A nanobody facing a cluster of phenylalanines

One phenylalanine gives this target site its character. It lies on a helix of the target, and in the starting design five binder residues gather around it, four greasy ones and an arginine. Any change to the binder nearby has to reckon with this ring and with the oily residues, acids and lysines around it.

The target is a bacterial PIN domain-containing protein; many PIN domains are nucleases, enzymes that cut RNA or DNA. The binder is a nanobody, a single antibody domain that grips mainly with three loops, CDR1, CDR2 and CDR3. Every structure and outcome below is computed by a structure prediction model, and none has been tested at the bench.

Target sequence: MGKKYLIDSNCIIDFCNGKLPAPARELFFAIEQPVISVITQIEVLGFEIAERKEEKLLNDFISIATILPLNLPVALKTIEIKKRARIKLPDAVIAATALHVNSILLTRNVSDFKHIAGLKLQNPWDL
Starting nanobody: QVQLQESGGGLVQAGGSLRLSCAASGNTRSLFLMGWYRQAPGKEREFVAAIISSGITLYADSVKGRFTISRDNAKNTVYLQMNSLKPEDTAVYYCASGFRKYWGQGTQVTVSS

This is the structural model for those sequences.
């Protein structure tokens, strides 16, 4: 059983658009089942995407991912995070989701999360 | 549901070439990631090559420079062009999609000395 990852919005977009460096691309192809927060689904698909091919590509990725809900346990963890850190609500939900399922948060924006106790982080560009 | 059907396998002499095809039908959203895997007798199934719908690829080190994966999104078909074949490439080749959720039945490739 390999490491478990929760994948954030920018990583998905960069994977789909071919912007990840080779080690990060290898990690993505090795993932058995991509897992994302419902917040990540909203962030990726809730933006008006200019290119039809890009929109379809992102939709296709999201359609095969496991989407984790903002349920009560995640909401309670989000409340605790918001009390202890200045962090935007969407990021707090993503962090809480990763903590709830004991997963490594795969994100390029490590600085926004590094002060959250117990949260495992991996920047795919640092692989 | 997705159905995958491989074709193009056969017997070939070392140094030869084969082209495998994998035709997909059903839910096309699961075709985002498609790939080829192979299993030699008595060995575990191993990764060969993969491609996403935008054309981004990944190859196993053992096949880099010899094998080329491609796809025709209009036909929902993925191809594996295998050149400079070696006896070590002998295996049943499987097509997979949906991060390995769906698998074909496999096609035999035999490379003789």

Residues are numbered sequentially along each chain, not by an antibody scheme. The central ring is the target's Phe29. Around it the binder places Leu33 from CDR1, Ala50, Ile52 and Leu58 from CDR2, and Arg100 from CDR3. Phe32 and Phe99 reach a second greasy patch, which includes the target's Phe61 and Ile64. Each variant below is built on the running best, which at first is the starting design.

Problem: Ser30, in CDR1, makes only slight contact with the target's Ile64. What does asparagine in place of Ser30 do?

Solution: Predicted binding is unchanged, so the running best stays. Asn30 still only grazes Ile64. One small polar residue replaces another at the rim, which probably explains why so little happens.

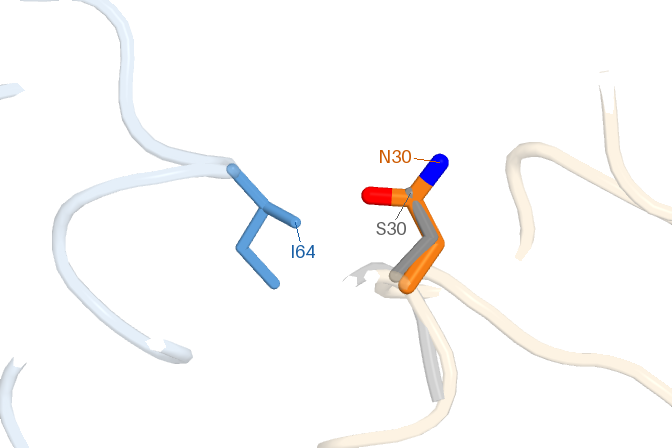
Asparagine in place of Ser30, with the old side chain in gray, the new one in orange and the target's Ile64 in blue. These views use one predicted model apiece and draw its polar contacts as dashes; only those that persist from model to model count as bonds in the text.

Problem: Phe32, in CDR1, touches the target's Phe15, Cys16, Leu57, Asp60, Phe61 and Ile64. Leu58, in CDR2, touches Glu26 and Phe29. How does a variant with serine in place of Phe32 and phenylalanine in place of Leu58 compare?

Solution: It scores below the running best and is dropped. Ser32 now meets Lys56 and Leu57 and hydrogen-bonds to Asp60, while Phe58 lies against Arg25 and Phe29. Losing the large ring at position 32 may cost greasy contact, but the binder also sits differently, so neither mutation can be judged alone.

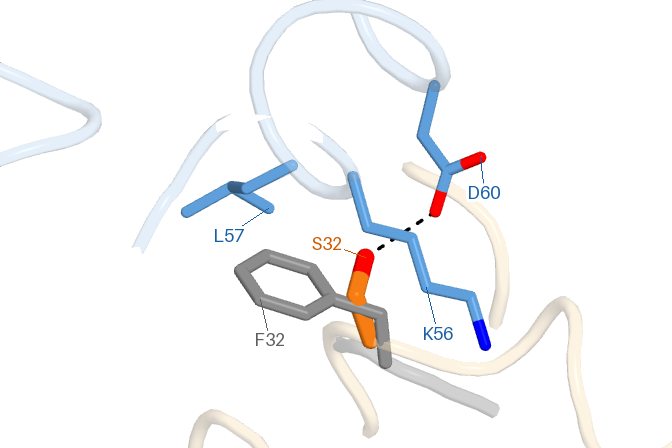
Serine in place of Phe32, the old binder laid onto the new pose, with the target's Lys56, Leu57 and Asp60.

Problem: Phe99, in CDR3, rests on the target's Pro34, Phe61 and Ile64. What if glycine takes the place of Phe99?

Solution: Predicted binding is reduced, and the running best stays. Gly99 has only a faint contact with Glu32. Because this is the only mutation, the loss points to the missing side chain: glycine has nothing with which to cover the greasy patch.

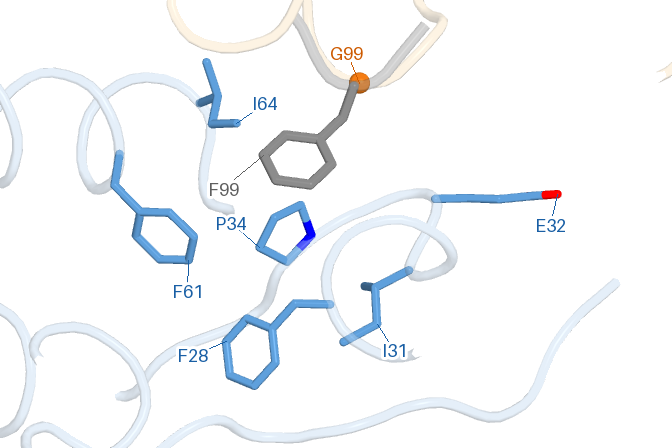
Glycine in place of Phe99, with the target's Phe28, Ile31, Glu32, Pro34, Phe61 and Ile64.

Problem: Arg29, in CDR1, lies against the target's Ser63, while Phe32 and Phe99 cover the greasy patch. What follows from phenylalanine in place of Arg29, asparagine in place of Phe32 and methionine in place of Phe99?

Solution: The variant is expected to be a much weaker binder and is not kept. The model settles on no reliable placement, so there are no new contacts to read. Two aromatic rings leave the patch at once, which may matter, but the three mutations cannot be separated.

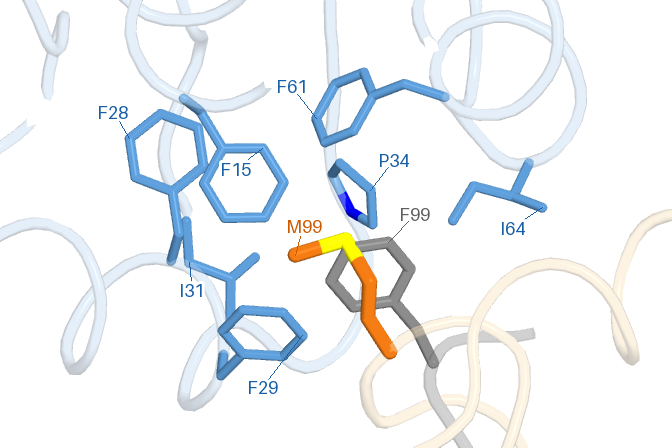
Methionine in place of Phe99, with the target's Phe15, Phe28, Phe29, Ile31, Pro34, Phe61 and Ile64.

Problem: Leu33, in CDR1, touches the target's Phe29. Does phenylalanine in place of Leu33 suit that spot?

Solution: This mutation is predicted to be helpful, and the variant becomes the running best. Phe33 still rests on Phe29, now ring beside ring. Elsewhere the binder's Arg29 gains a salt bridge with Asp60, Ile56 reaches Phe29 and Arg100 reaches Ala30. A larger aromatic surface beside an aromatic residue is a likely reason for the gain.

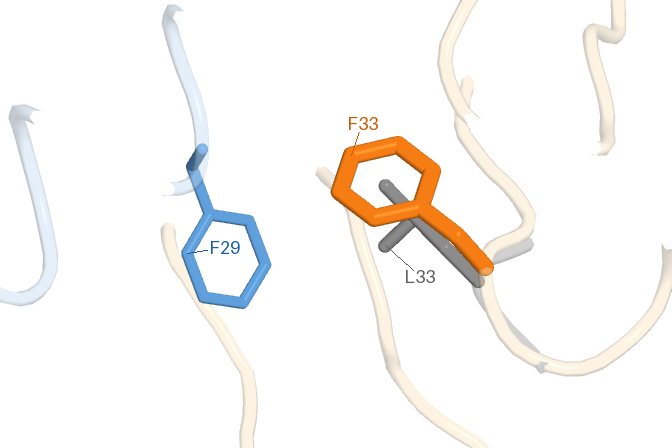
Phenylalanine in place of Leu33, with the target's Phe29.

Problem: Ile52, in CDR2, touches the target's Phe15 and Phe29; Leu58 touches Glu26 and Phe29; Phe99 covers Pro34, Phe61 and Ile64. What becomes of the binder with threonine in place of Ile52, isoleucine in place of Leu58 and valine in place of Phe99?

Solution: Predicted binding is greatly reduced, and the running best holds. No dependable placement emerges. All three sites face greasy residues, and threonine and valine offer them less greasy surface than before, a plausible cause that the grouping leaves unproven.

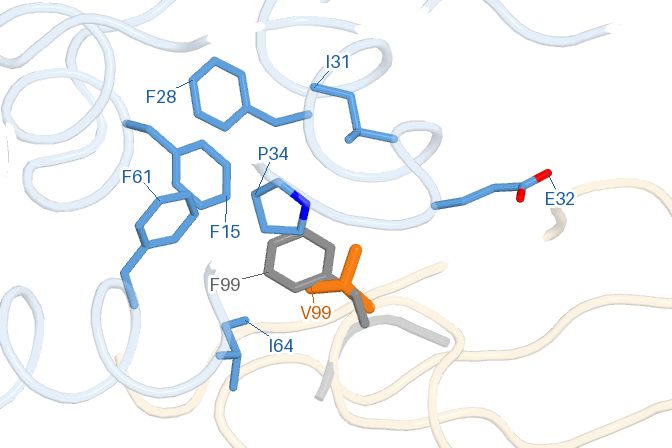
Valine in place of Phe99, with the target's Phe15, Phe28, Ile31, Glu32, Pro34, Phe61 and Ile64.

Problem: Ala50, in CDR2, sits on the target's Phe29, and Ile56 touches Gly18 and Phe29. How does the binder fare with aspartate in place of Ala50 and phenylalanine in place of Ile56?

Solution: The pair is predicted to be very harmful, and the variant is discarded. Asp50 still touches Phe29, while Phe56 rests on Asn17 and Gly18 and no longer on Phe29. Ile52 gains Cys16, and Arg100 loses Glu32. A charged group against a greasy ring is a poor match, so Asp50 is a suspect, though not an isolated one.

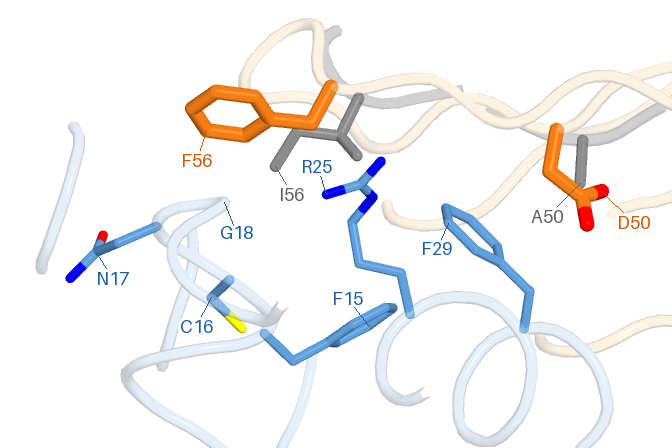
Phenylalanine in place of Ile56 and aspartate in place of Ala50, with the target's Phe15, Cys16, Asn17, Gly18, Arg25 and Phe29.

Problem: Arg29 now forms a salt bridge with the target's Asp60 and touches Ser63, and Leu58 touches Glu26 and Phe29. What does the model make of serine in place of Arg29 with phenylalanine in place of Leu58?

Solution: The variant scores above the running best and replaces it. Ser29 only brushes Asp60, Ser63 and Ile64, so the salt bridge is gone. Phe58 covers Phe15, Arg25 and Phe29, Phe33 reaches Phe15, and the binder's Tyr37 now touches Phe29 and hydrogen-bonds to its backbone. Phe32 loses Phe15 and Cys16, and Ala50 loses Phe29. The added aromatic surface at position 58 may outweigh the lost charge pair, but the two mutations came together.

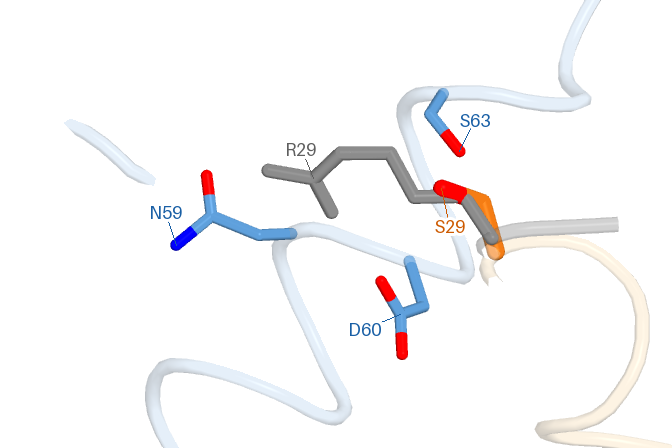
Serine in place of Arg29, with the target's Asn59, Asp60 and Ser63.

Problem: Ser29 grazes the target's Asp60, Ser63 and Ile64, and Ser30 grazes Ile64. Can aspartate in place of Ser29 and arginine in place of Ser30 do more there?

Solution: The variant is expected to be a far weaker binder, and the running best stays. Arg30 does lie on Ser63 and hydrogen-bonds to its backbone, but Asp29 finds no steady partner. Phe33 loses Phe15 and Arg100 loses Phe29, although Phe32 regains Phe15 and Cys16 and Ser54 gains Leu57. Placing a negative charge near the target's Asp60 probably hurts, though Arg30 may share the blame.

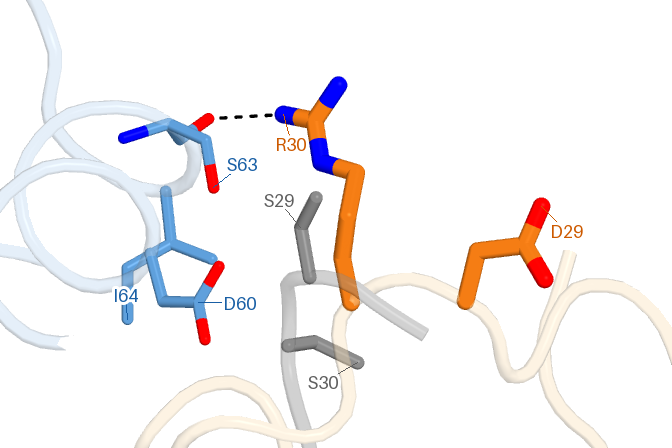
Arginine in place of Ser30 and aspartate in place of Ser29, with the target's Asp60, Ser63 and Ile64.

Problem: Phe58 covers the target's Phe15, Arg25 and Phe29. Gly98, in CDR3, grazes Glu32 and Ile64, and Phe99 now touches Phe15, Phe28, Pro34, Phe61 and Ile64. Where do isoleucine in place of Phe58, glutamate in place of Gly98 and histidine in place of Phe99 lead?

Solution: They lead to a large predicted loss, and the variant is set aside. The model gives no trustworthy placement. Glu98 would bring a negative charge close to the target's Glu32, a likely strain, but two aromatic contacts change as well.

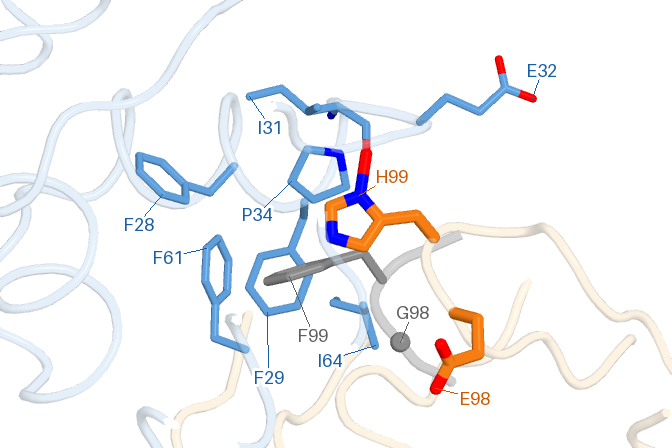
Histidine in place of Phe99 and glutamate in place of Gly98, with the target's Phe28, Phe29, Ile31, Glu32, Pro34, Phe61 and Ile64.

Problem: Ile52 rests on the target's Phe15 and Cys16. Is there room for phenylalanine in place of Ile52?

Solution: On its own, this mutation is predicted to be very harmful, and the running best is kept. Phe52 adds Leu57 to its contacts and Ser29 hydrogen-bonds to Ser63, yet Tyr37 loses its packing on Phe29, Phe58 loses Phe15 and Arg100 loses Ile31. A bulkier ring beside Phe32 and Phe33 may crowd the site and disturb its neighbors.

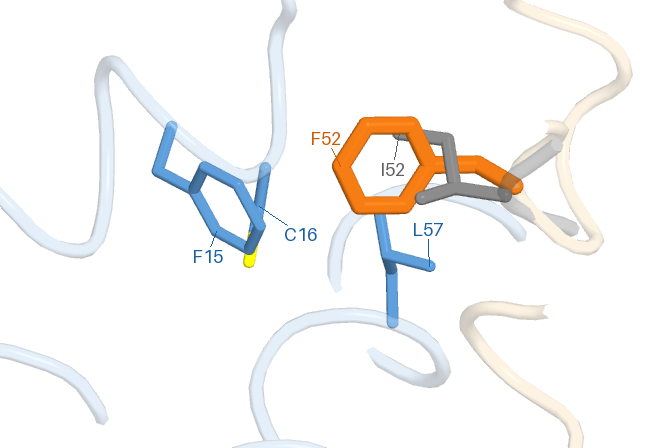
Phenylalanine in place of Ile52, with the target's Phe15, Cys16 and Leu57.

Problem: Ser29 only brushes the target, Ile56 touches Asn17 and Gly18, and Arg100 touches Phe29, Ala30 and Ile31, with a backbone-to-backbone hydrogen bond to Ile31. How does the variant with arginine in place of Ser29, phenylalanine in place of Ile56 and lysine in place of Arg100 score?

Solution: It scores below the running best and goes no further. Arg29 forms a salt bridge with Asp60 and hydrogen bonds with Ser63 and the backbone of Asn59. Phe56 keeps its old contacts. Lys100 shifts to Ala30, Ile31 and Glu32, leaving Phe29, and Phe58 loses Phe15. The new polar bonds evidently do not make up for the rest; why is not clear from the contacts.

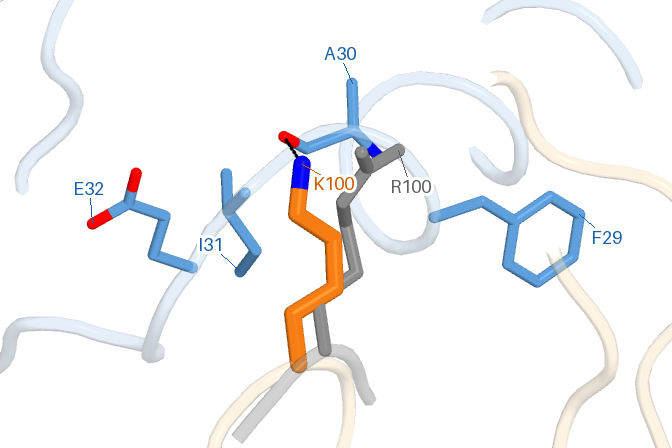
Lysine in place of Arg100, with the target's Phe29, Ala30, Ile31 and Glu32.

Problem: Ser30 grazes the target's Ile64, and Ser53, in CDR2, grazes Leu57. What do phenylalanine in place of Ser30 and arginine in place of Ser53 bring?

Solution: Predicted binding drops sharply, and the running best remains. Phe30 settles on Ile64. Arg53 forms a salt bridge with Asp60 but also sits close to Lys56. Ala50 gains Phe29, while Tyr37 loses its packing there, Ile52 loses Cys16 and Phe58 loses Phe15. Two positive charges near each other repel, which may offset the salt bridge, though Phe30 could contribute too.

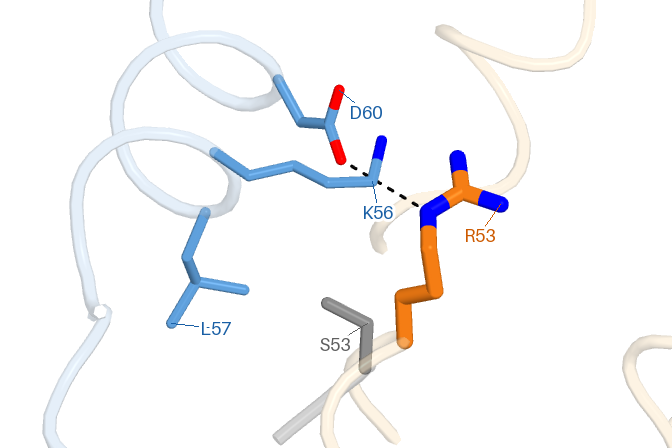
Arginine in place of Ser53, with the target's Lys56, Leu57 and Asp60.

Problem: Ser53 has only a glancing contact with the target's Leu57. Does alanine in place of Ser53 matter?

Solution: It does: the mutation is predicted to be harmful, and the variant is not adopted. Ala53 grazes Leu57 just as before. Ser29 gains a hydrogen bond to Ser63 and Phe32 regains Phe15 and Cys16, but Tyr37 loses both its packing on Phe29 and its hydrogen bond there, and the binder's Phe47 also leaves Phe29. The contacts at position 53 do not explain the loss.

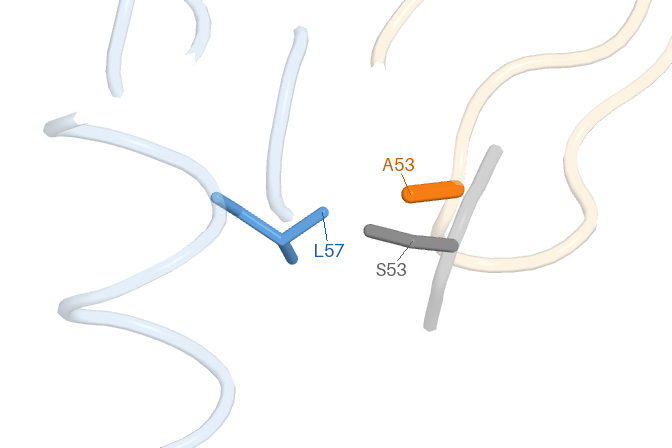
Alanine in place of Ser53, with the target's Leu57.

Problem: Phe32 touches the target's Leu57, Asp60, Phe61 and Ile64; Ile52 touches Phe15 and Cys16; Arg100 touches Phe29, Ala30 and Ile31. What comes of tryptophan in place of Phe32, phenylalanine in place of Ile52 and glutamate in place of Arg100?

Solution: The variant is expected to bind far more weakly, and the running best stands. Again no reliable placement appears. Glu100 would put a negative charge near the target's Glu32, a probable handicap, but the two larger rings may matter as much.

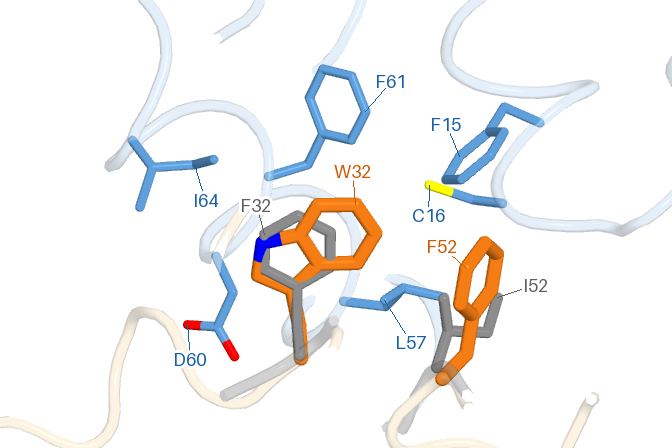
Tryptophan in place of Phe32 and phenylalanine in place of Ile52, laid onto the earlier design's pose, with the target's Phe15, Cys16, Leu57, Asp60, Phe61 and Ile64.

Problem: Phe32 covers the target's Leu57, Asp60, Phe61 and Ile64, Ile56 touches Asn17 and Gly18, and Lys101, in CDR3, shares a backbone-to-backbone hydrogen bond with Glu32. What happens with asparagine in place of Phe32, threonine in place of Ile56 and arginine in place of Lys101?

Solution: Predicted binding is greatly reduced, and the variant is rejected. Asn32 hydrogen-bonds to Ser63, Thr56 grazes Lys53 and Leu57, and Arg101 grazes Glu32 and Gln33. The binder shifts, and Phe33 leaves Phe15 and Phe29 for Asp60, Phe61 and Ile64. It seems to fill the greasy space that Phe32 vacated, at the expense of the central ring.

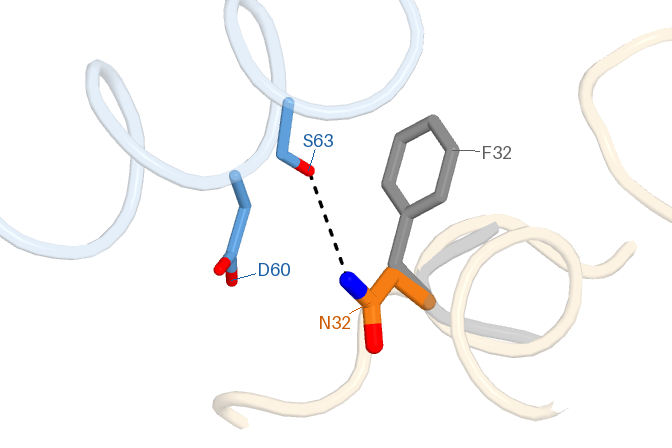
Asparagine in place of Phe32, the old binder laid onto the new pose, with the target's Asp60 and Ser63.

Problem: Phe32 covers the target's Leu57, Asp60, Phe61 and Ile64, Phe33 touches Phe15 and Phe29, and Ile52 touches Phe15 and Cys16. How do asparagine in place of Phe32, leucine in place of Phe33 and phenylalanine in place of Ile52 work together?

Solution: Together they are predicted to be helpful, and the variant becomes the running best. Asn32 touches Asp60 and Ile64 and hydrogen-bonds to Ser63, Leu33 moves to Ile64, and Phe52 covers Phe15, Leu57 and Asp60. Ser29 now hydrogen-bonds to the backbone of Ser63, and Ala50 regains Phe29, though Tyr37 and Arg100 lose packing on it. Smaller residues at 32 and 33 may make room for the ring at 52, which failed when added alone.

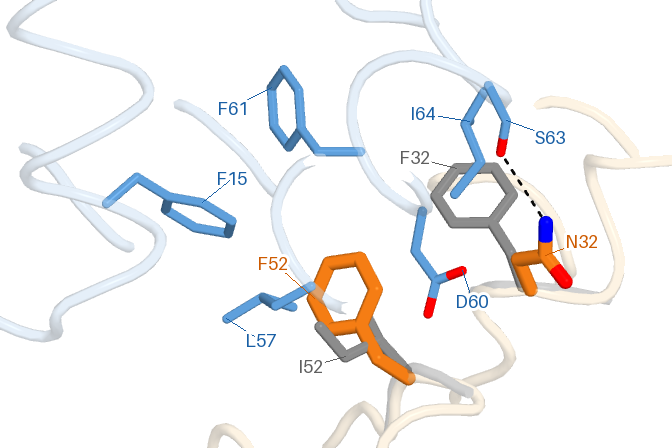
Asparagine in place of Phe32 and phenylalanine in place of Ile52, the old binder laid onto the new pose, with the target's Phe15, Leu57, Asp60, Phe61, Ser63 and Ile64.

No further variant follows, so this is the overall best, predicted to be a far stronger binder than the starting design. It differs from the start by Ser29, Asn32, Phe52 and Phe58; position 33 is leucine once more.

Best design: QVQLQESGGGLVQAGGSLRLSCAASGNTSSLNLMGWYRQAPGKEREFVAAIFSSGITFYADSVKGRFTISRDNAKNTVYLQMNSLKPEDTAVYYCASGFRKYWGQGTQVTVSS

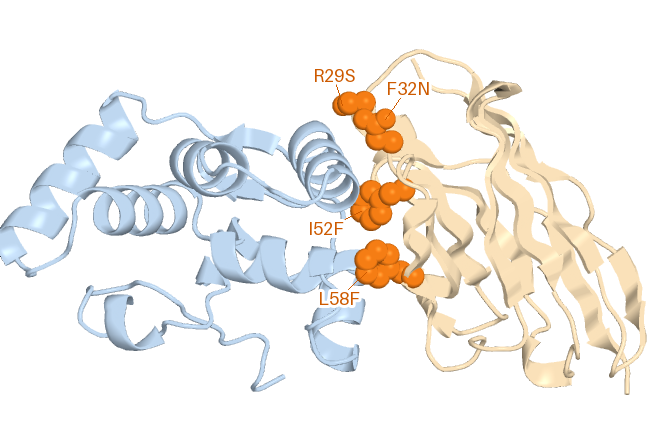
The whole final complex, with the target in pale blue, the binder in pale orange and the side chains that differ from the start as orange spheres.

What does this target want from a binder? The predictions favor aromatic rings over its greasy patches. Phe99 is the clearest case: glycine alone weakens the design, and methionine, valine and histidine all appear in losing groups. Phenylalanine at 58 is in the best design, but it also appears in one losing pair, so its own share is unproven.

Positions 32, 33 and 52 are best chosen as a set. Phenylalanine at 52 fails beside Phe32 and Phe33 but succeeds with Asn32 and Leu33. Asparagine at 32 loses in two other groups, and phenylalanine at 33 helps in the earlier setting.

At the polar edge, the predictions favor small residues. Ser29 hydrogen-bonds to the backbone of Ser63, and Ser53 to Lys56 and Asp60; alanine at 53 is harmful by itself. Position 30 tolerates asparagine. Ala50 fits against Phe29, and Arg100 hydrogen-bonds to the backbone of Phe29 and Ala30. Tyr37 and Asp61, which bond to the Phe29 backbone and to Arg25, were never varied.

What to avoid is less certain, because most of these mutations came in groups: negative charge near Asp60 or Glu32, positive charge near Lys56, a charge against Phe29, and extra bulk at 52 without room made for it. New salt bridges at 29 or 53 did not rescue the variants that carried them.